# Fitting a nanobody to a *Stentor coeruleus* F5/8 type C domain-containing protein

The nanobody covers a patch of strands and loops on this F5/8 type C domain-containing protein. The strands offer aromatic and polar side chains around a glycine, while the loops add a tryptophan and several hydrogen-bonding partners.

Target: MYLPKKCLAIGNTCVNNYYYQVKSFDVKPWPPDRGKNITIDMGGVFHQSVTVADIGIGQSINNQSWKYSTVTVNQAFSNGESHTFSTAIPAGSDPGSYYIQYSLKGLSDIFIACWSFEYQLS

Starting nanobody: QVQLVESGGGLVRTGGSLRLSCAASGSTLILMIVKWYRQAPGLQREWIATILANGKTKYASSVEGRFTGSRENEETVYLYLNNLEPEDTAVYYCEVTPIRNFKSYWGQGTQVTVSS

Predicted structure:
């Protein structure tokens, strides 16, 4: 018997789960309000001991060029450890289509996890 | 070092079809977002299609239903242009964006010319 997909609420993975298996991904409020913040909560389990150096946040508005920012983490996690990463970002002030990528980046060029979601602002 | 090459452009009659290619030299296009743009003389560059890293596609309303983006192998992304019209005449560009760092690469462009 497999579990229903309802455990993953918003968006899709952008990579295979090598280091961190995403178990939940929530964005609050949903849908986002223009001019307000959203909080991204990504919950999951580490399958390898690894240090997360940064959270990477990619944004595209109306299919335009990307913006990219990082949030420093610099924290080690053990194989089997569960952890939820929580980040607040502005939802955006302009009407349009928004695409957001939320990723975990390692100390070297290790790409630990990646999730993406979309919303509209009116 | 990644170099991008668009190809497949040319001269075609109204109602014709072309297949454009965006290929990376020395790398694959896995974990990269590929966008297609076009620029007609004297106009601003226009976004027309996105092929996300997971294979999902998005299109501008001006081309939806006529153009199709596809990932058919790890090294090349295609854009199929169908039912071409003279207003589709432009230089077509691909932009490749690694999802790791979002530092995009651009190709040099391929000319598409649609005759009456």
């Amino acid at each position: 018997m497999y579990l229903p997909k309802k455990c993953l609420a918003i968006g899709n993975t952008c990579v295979n789960n090598y280091y961190y298996q995403v178990k939940s991904f929530d964005v609050k409020p949903w849908p986002p309000d223009r001019g307000k913040n959203i909080t991204i909560d990504m919950g999951g389990v580490f399958h390898q001991s690894v240090t997360v150096a940064d959270i990477g946040i990619g944004q595209s508005i109306n299919n335009q060029s990307w913006k990219y920012s990082t949030v420093t983490v610099n924290q080690a996690f053990s194989n089997g450890e569960s952890h939820t990463f929580s980040t607040a970002i502005p939802a955006g002030s302009d009407p349009g289509s928004y695409y957001i990528q939320y990723s975990l980046k390692g100390l070297s060029d290790i790409f630990i996890a990646c999730w993406s979601f979309e919303y509209q602002l009116s | 070092q990644v170099q991008l090459v668009e190809s497949g452009g040319g001269l075609v009659r109204t109602g014709g079809s072309l297949r454009l290619s965006c290929a990376a030299s020395g790398s694959t296009l896995i974990l990269m977002i590929v966008k297609w743009y076009r620029q007609a003389p004297g106009l601003q560059r226009e976004w027309i299609a996105t092929i996300l890293a997971n294979g999902k596609t998005k299109y501008a309303s001006s081309v939806e239903g006529r153009f199709t983006g596809s990932r058919e192998n790890e090294e090349t992304v295609y854009l199929y242009l169908n039912n071409l019209e003279p207003e589709d005449t432009a230089v077509y560009y691909c932009e490749v964006t690694p999802i790791r760092n979002f530092k995009s690469y651009w190709g040099q462009g391929t000319q598409v010319t649609v005759s009456s």

Numbering is sequential along each chain, with no antibody scheme. All structures and binding outcomes here are computed, not measured. Each variant is made from the incumbent, the best nanobody so far.

## Phe102Leu

Phe102 in CDR3 rests against target Gly58, Trp66, Tyr68 and Gln101. Given leucine, the model expects diminished binding. No reliable pose emerges, suggesting that a branched chain cannot replace the flat ring.

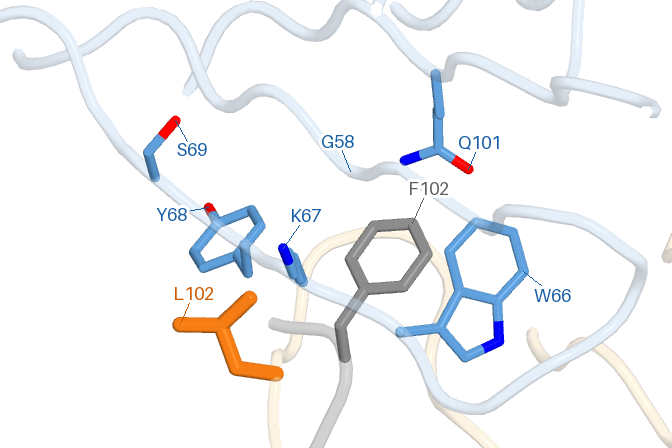
Phe102Leu overlaid on the incumbent's pose, with the old side chain gray, the new one orange and target residues including Trp66 and Tyr68 blue. These views use one predicted model apiece and draw its polar contacts as dashes; a bond that most other predictions lack is treated as absent in the text.

## Ile99Gln

Ile99 in CDR3 touches target Phe111 and Gln101, and its backbone hydrogen-bonds to the latter. Glutamine is predicted to be affinity-reducing. The variant cannot be placed confidently, perhaps because an amide suits the greasy Phe111 surface poorly.

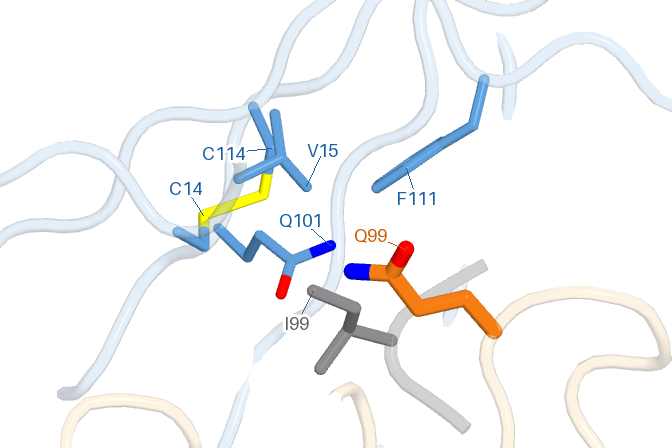
Ile99Gln overlaid on the incumbent's pose beside target Gln101 and Phe111.

## Lys35Gln, Ile99Glu and Phe102Thr

Lys35 in CDR1 hydrogen-bonds to target Ser60 and the backbone of Asn63 and Gln64, while binder Ile99 and Phe102 supply the packing described above. Engineered into the incumbent, these substitutions loosen predicted binding. There is no dependable pose, and the blame cannot be apportioned.

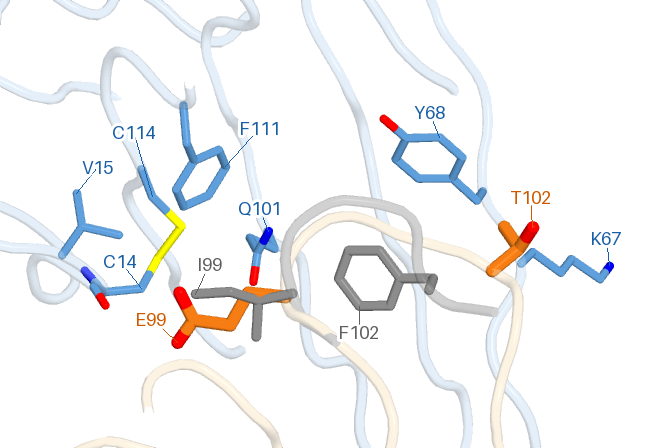
Ile99Glu and Phe102Thr overlaid on the incumbent's pose near target Tyr68, Gln101 and Phe111.

## Lys56Arg

Lys56 in CDR2 only grazes target Asn12. After the substitution, predicted affinity is higher, and Arg56 is carried forward. It forms a salt bridge with target Glu118, which may help in this background without being essential.

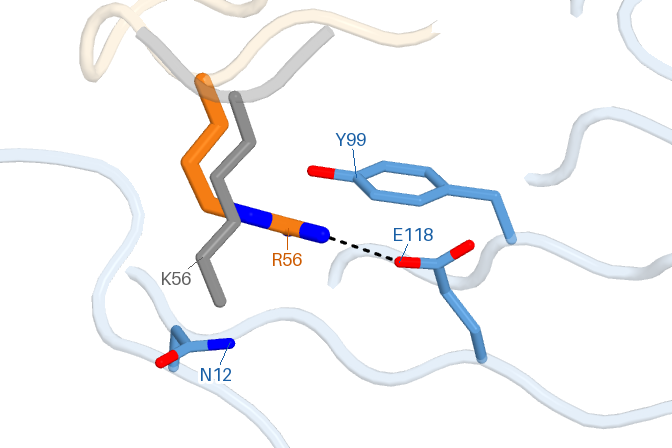
Lys56Arg with target Asn12, Tyr99 and Glu118.

## Lys35Arg

Besides bonding to target Ser60, Asn63 and Gln64, binder Lys35 leans on target Trp66. Predicted affinity with arginine is greatly improved, and this becomes the incumbent.

Arg35 keeps those contacts and adds packing against target Asn63, although binder Lys58 loses its hydrogen bond to that residue. The broad guanidinium, with several donors, probably fits this loop better than a single amine.

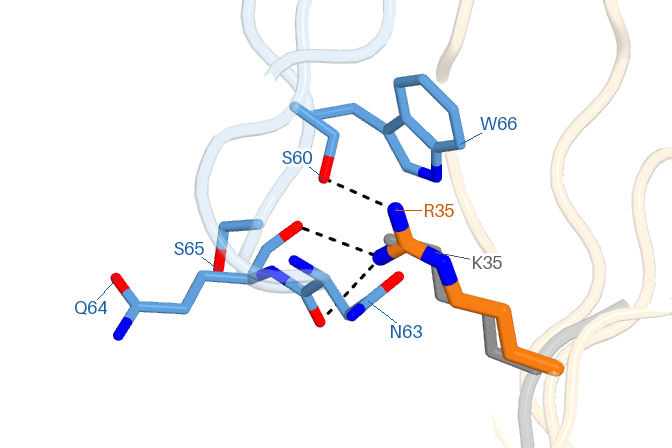
Lys35Arg with target Ser60, Asn63, Gln64 and Trp66.

## Phe102Tyr

This adds a hydroxyl to the ring lying on target Gly58, Trp66, Tyr68 and Gln101. The model expects diminished binding.

Tyr102 retains the packing and hydrogen-bonds to target Gln101, and binder Leu31 gains contact with target Phe111. However, binder Ile99 loses its backbone bond to Gln101, and Arg56 its salt bridge. The hydroxyl may disturb more than it adds.

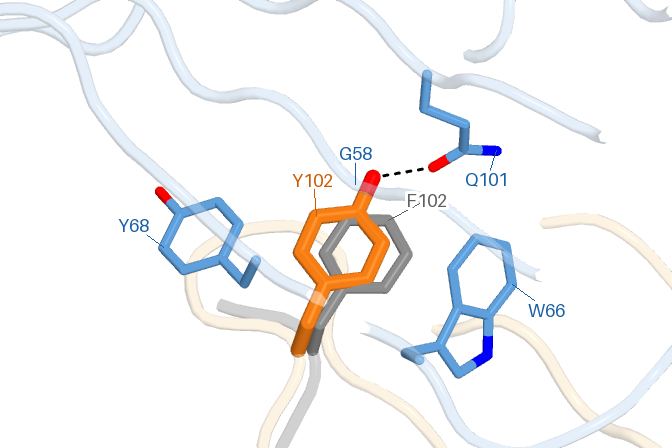
Phe102Tyr with target Gly58, Trp66, Tyr68 and Gln101.

## Phe102Arg

Here a flexible cation replaces the ring beside target Trp66 and Tyr68. The prediction is strongly affinity-reducing, with no trustworthy pose. Arginine can stack on aromatics, but burying its charge here is probably too costly.

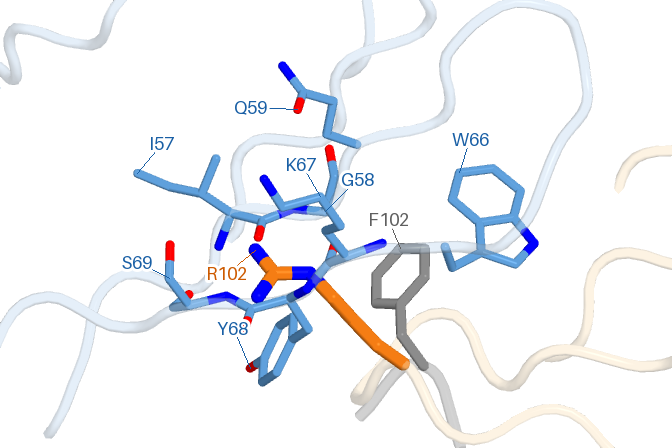
Phe102Arg overlaid on the incumbent's pose near target Gly58, Trp66 and Tyr68.

## Ile99Leu

The incumbent's Ile99 contacts target Phe111 and bonds through its backbone to target Gln101. Introducing leucine loosens modelled binding. Both interactions survive, with added packing against Gln101, so the contacts do not explain the loss. Isoleucine's beta branch may help shape CDR3.

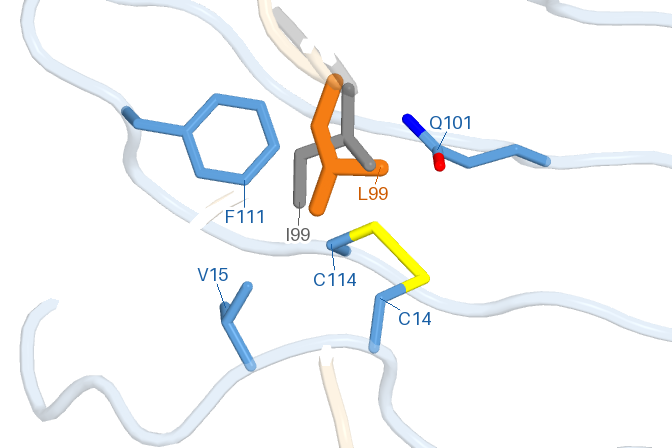
Ile99Leu with target Val15, Gln101 and Phe111.

## Phe102Gly

Glycine removes the side chain covering target Gly58 and its neighbors. Afterwards, predicted affinity is far lower, and no convincing pose remains. Lost packing and a floppier CDR3 could both contribute.

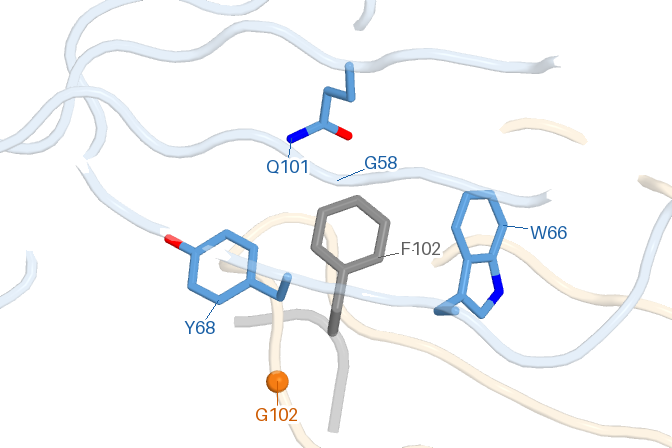
Phe102Gly overlaid on the incumbent's pose near target Gly58, Trp66 and Tyr68.

## Phe102Leu alongside Arg35 and Arg56

Leucine again replaces the ring against target Trp66 and Tyr68, now with both arginines in the binder. Computed affinity is sharply reduced. The pose is again uncertain, so the gains elsewhere apparently cannot make up for the ring.

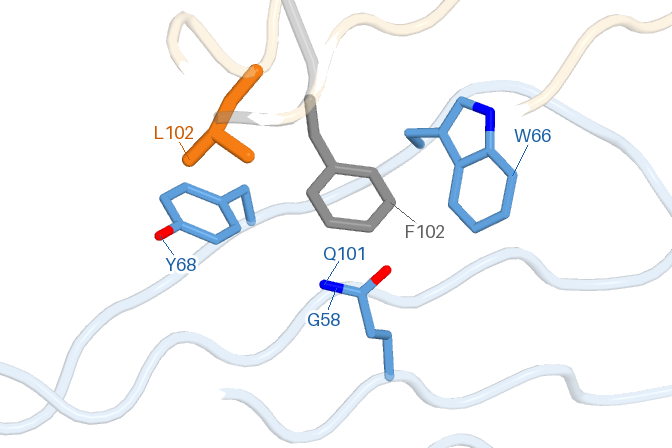
Phe102Leu overlaid on the incumbent's pose near target Trp66, Tyr68 and Gln101.

## Thr28Ser, Ile30Arg and Asn54Met

Thr28 and Ile30 in CDR1 have no lasting target contact. Asn54 in CDR2 hydrogen-bonds to the backbone of target Thr13 and Cys14. The model expects essentially unaltered binding, and the incumbent stays.

Ser28 and Arg30 remain unengaged, while Met54 lies along target Thr13, Cys14, Val15 and Asn16. Packing may roughly repay the lost hydrogen bonds.

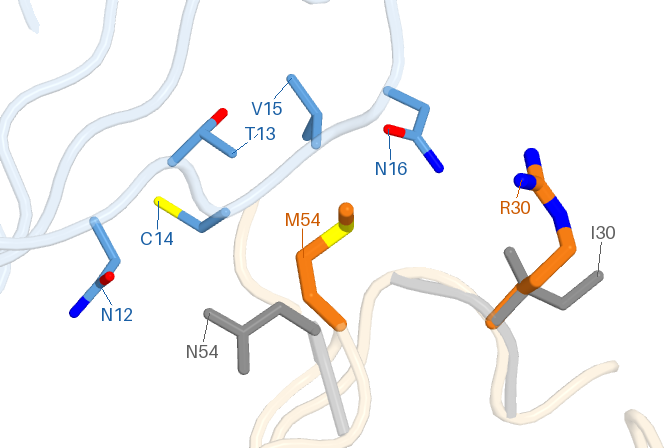
Asn54Met and Ile30Arg, with target Asn12 through Asn16.

## Leu31Phe, Arg35Lys and Thr97Val

Leu31 in CDR1 touches target Val15, Arg35 grips the target's Asn63 loop, and Thr97 in CDR3 both contacts and hydrogen-bonds to target Trp66. The combination is predicted to be strongly affinity-reducing.

Phe31 and Val97 keep their packing partners, but valine cannot make the hydrogen bond. Lys35 retains only its bonds to the target backbone, and binder Tyr37 loses its bond to the Asn63 backbone. A weakened polar network is plausible, though no substitution is isolated here.

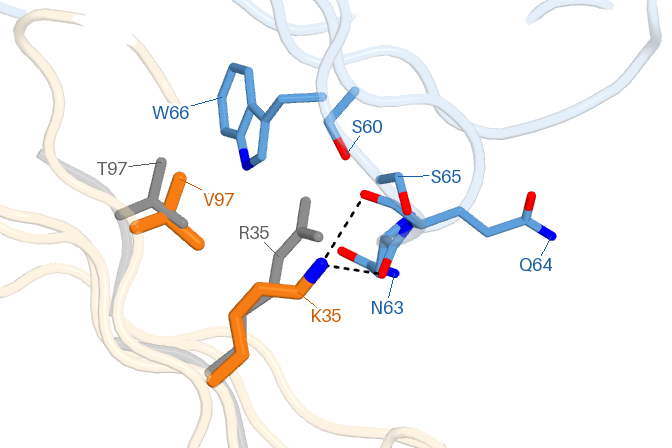
Arg35Lys and Thr97Val with target Ser60, Asn63, Gln64 and Trp66.

## Ile30Arg, Asn54Met and Pro98Asp

Binder Ile30 and CDR3's Pro98 make no persistent target contact, while Asn54 bonds to the backbone of target Thr13 and Cys14. Together, the substitutions tighten predicted binding, and all three are carried forward.

Met54 again covers target Thr13 through Asn16, Arg30 and Asp98 find no steady partner, and binder Leu31 leaves target Val15. The earlier variant with Arg30 and Met54 was neutral, hinting that Asp98 acts through loop shape or charge. That variant also carried Thr28Ser, however, so the credit remains uncertain.

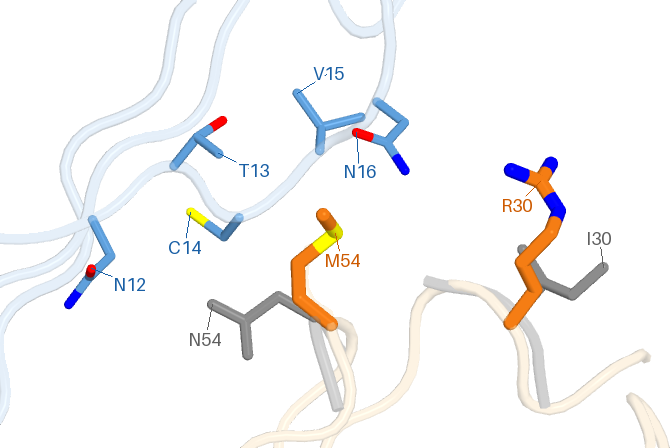
Asn54Met and Ile30Arg, with target Asn12 through Asn16.

## Arg56Val

Binder Arg56 pairs with target Glu118. With valine, predicted affinity is about the same, and the incumbent keeps arginine. Val56 has no stable target contact, so the bridge appears dispensable here, possibly because binder Lys58 also pairs with Glu118.

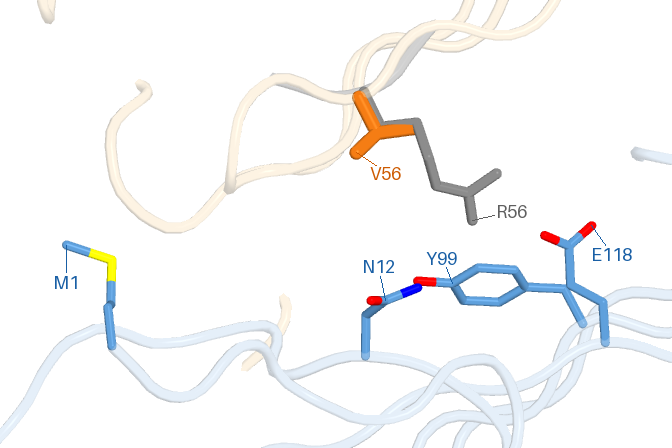
Arg56Val with target Asn12, Tyr99 and Glu118.

## Arg35Ser

Binder Arg35 engages target Ser60, Asn63, Gln64 and Trp66. Modelled affinity with serine is greatly reduced. Ser35 merely brushes Asn63 and is probably too short to span the loop. Binder Lys58 regains its hydrogen bond to Asn63, apparently without compensating.

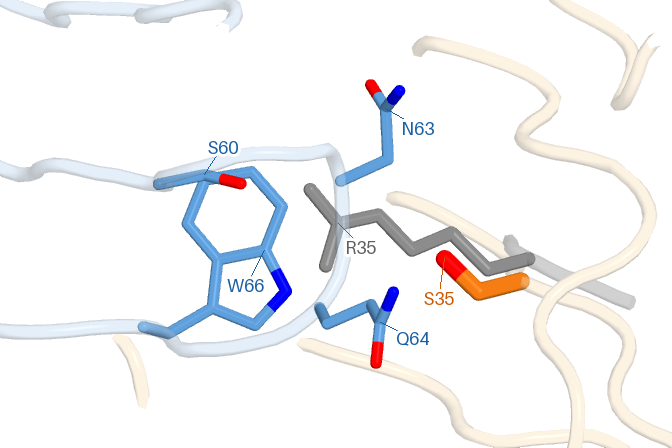
Arg35Ser with target Ser60, Asn63, Gln64 and Trp66.

## Phe102Tyr alongside Arg30, Met54 and Asp98

Binder Phe102 still sits against target Gly58, Trp66, Tyr68 and Gln101. Given tyrosine, the model expects greatly diminished binding. Tyr102 keeps these contacts and adds a hydrogen bond to Gln101, so contacts alone do not explain the drop. The hydroxyl may be costly to desolvate or accommodate.

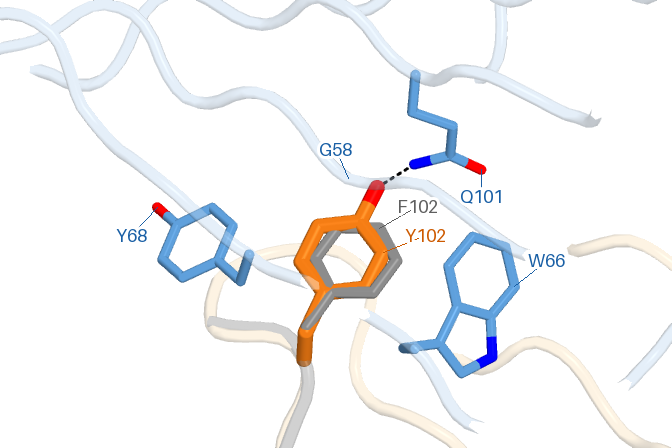
Phe102Tyr with target Gly58, Trp66, Tyr68 and Gln101.

## The resulting nanobody

The best design carries Ile30Arg, Lys35Arg, Asn54Met, Lys56Arg and Pro98Asp. It is predicted to bind far better than the start, with a confidently modelled interface.

Final nanobody: QVQLVESGGGLVRTGGSLRLSCAASGSTLRLMIVRWYRQAPGLQREWIATILAMGRTKYASSVEGRFTGSRENEETVYLYLNNLEPEDTAVYYCEVTDIRNFKSYWGQGTQVTVSS

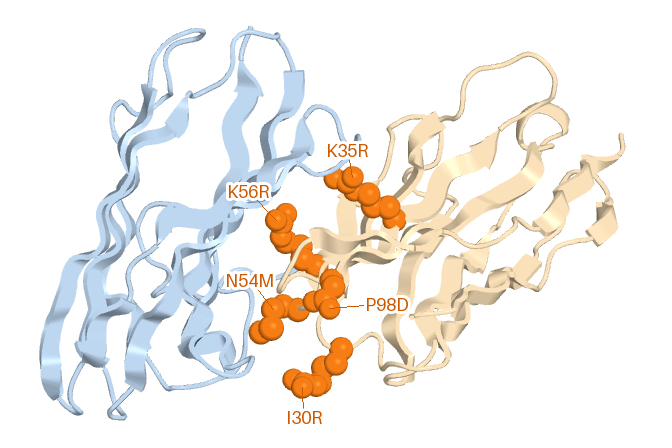
The final complex, with the target pale blue, the binder pale orange and side chains differing from the start as orange spheres.

## What this target wants

The predictions favor phenylalanine at binder position 102, where target Gly58 plausibly leaves room for a flat ring beside Trp66 and Tyr68. At 35 they favor arginine, long enough to hydrogen-bond to target Ser60 and the Asn63–Gln64 backbone while packing against the loop. At 99 they prefer isoleucine against target Phe111.

In the model, binder Ile33 and Thr97 also meet target Trp66, framework Tyr37 and Trp47 meet target Asn63, and binder Arg100 bonds through its backbone to target Tyr68 and Lys105, though none is tested alone. CDR2 looks more forgiving: position 54 accepts asparagine or methionine, and 56 accepts valine in the final background. Arg30, Met54 and Asp98 are favored as a set.

The predictions argue against shortening Arg35, putting glutamine or even leucine at 99, and removing or hydroxylating the ring at 102, even when the change offers an extra contact.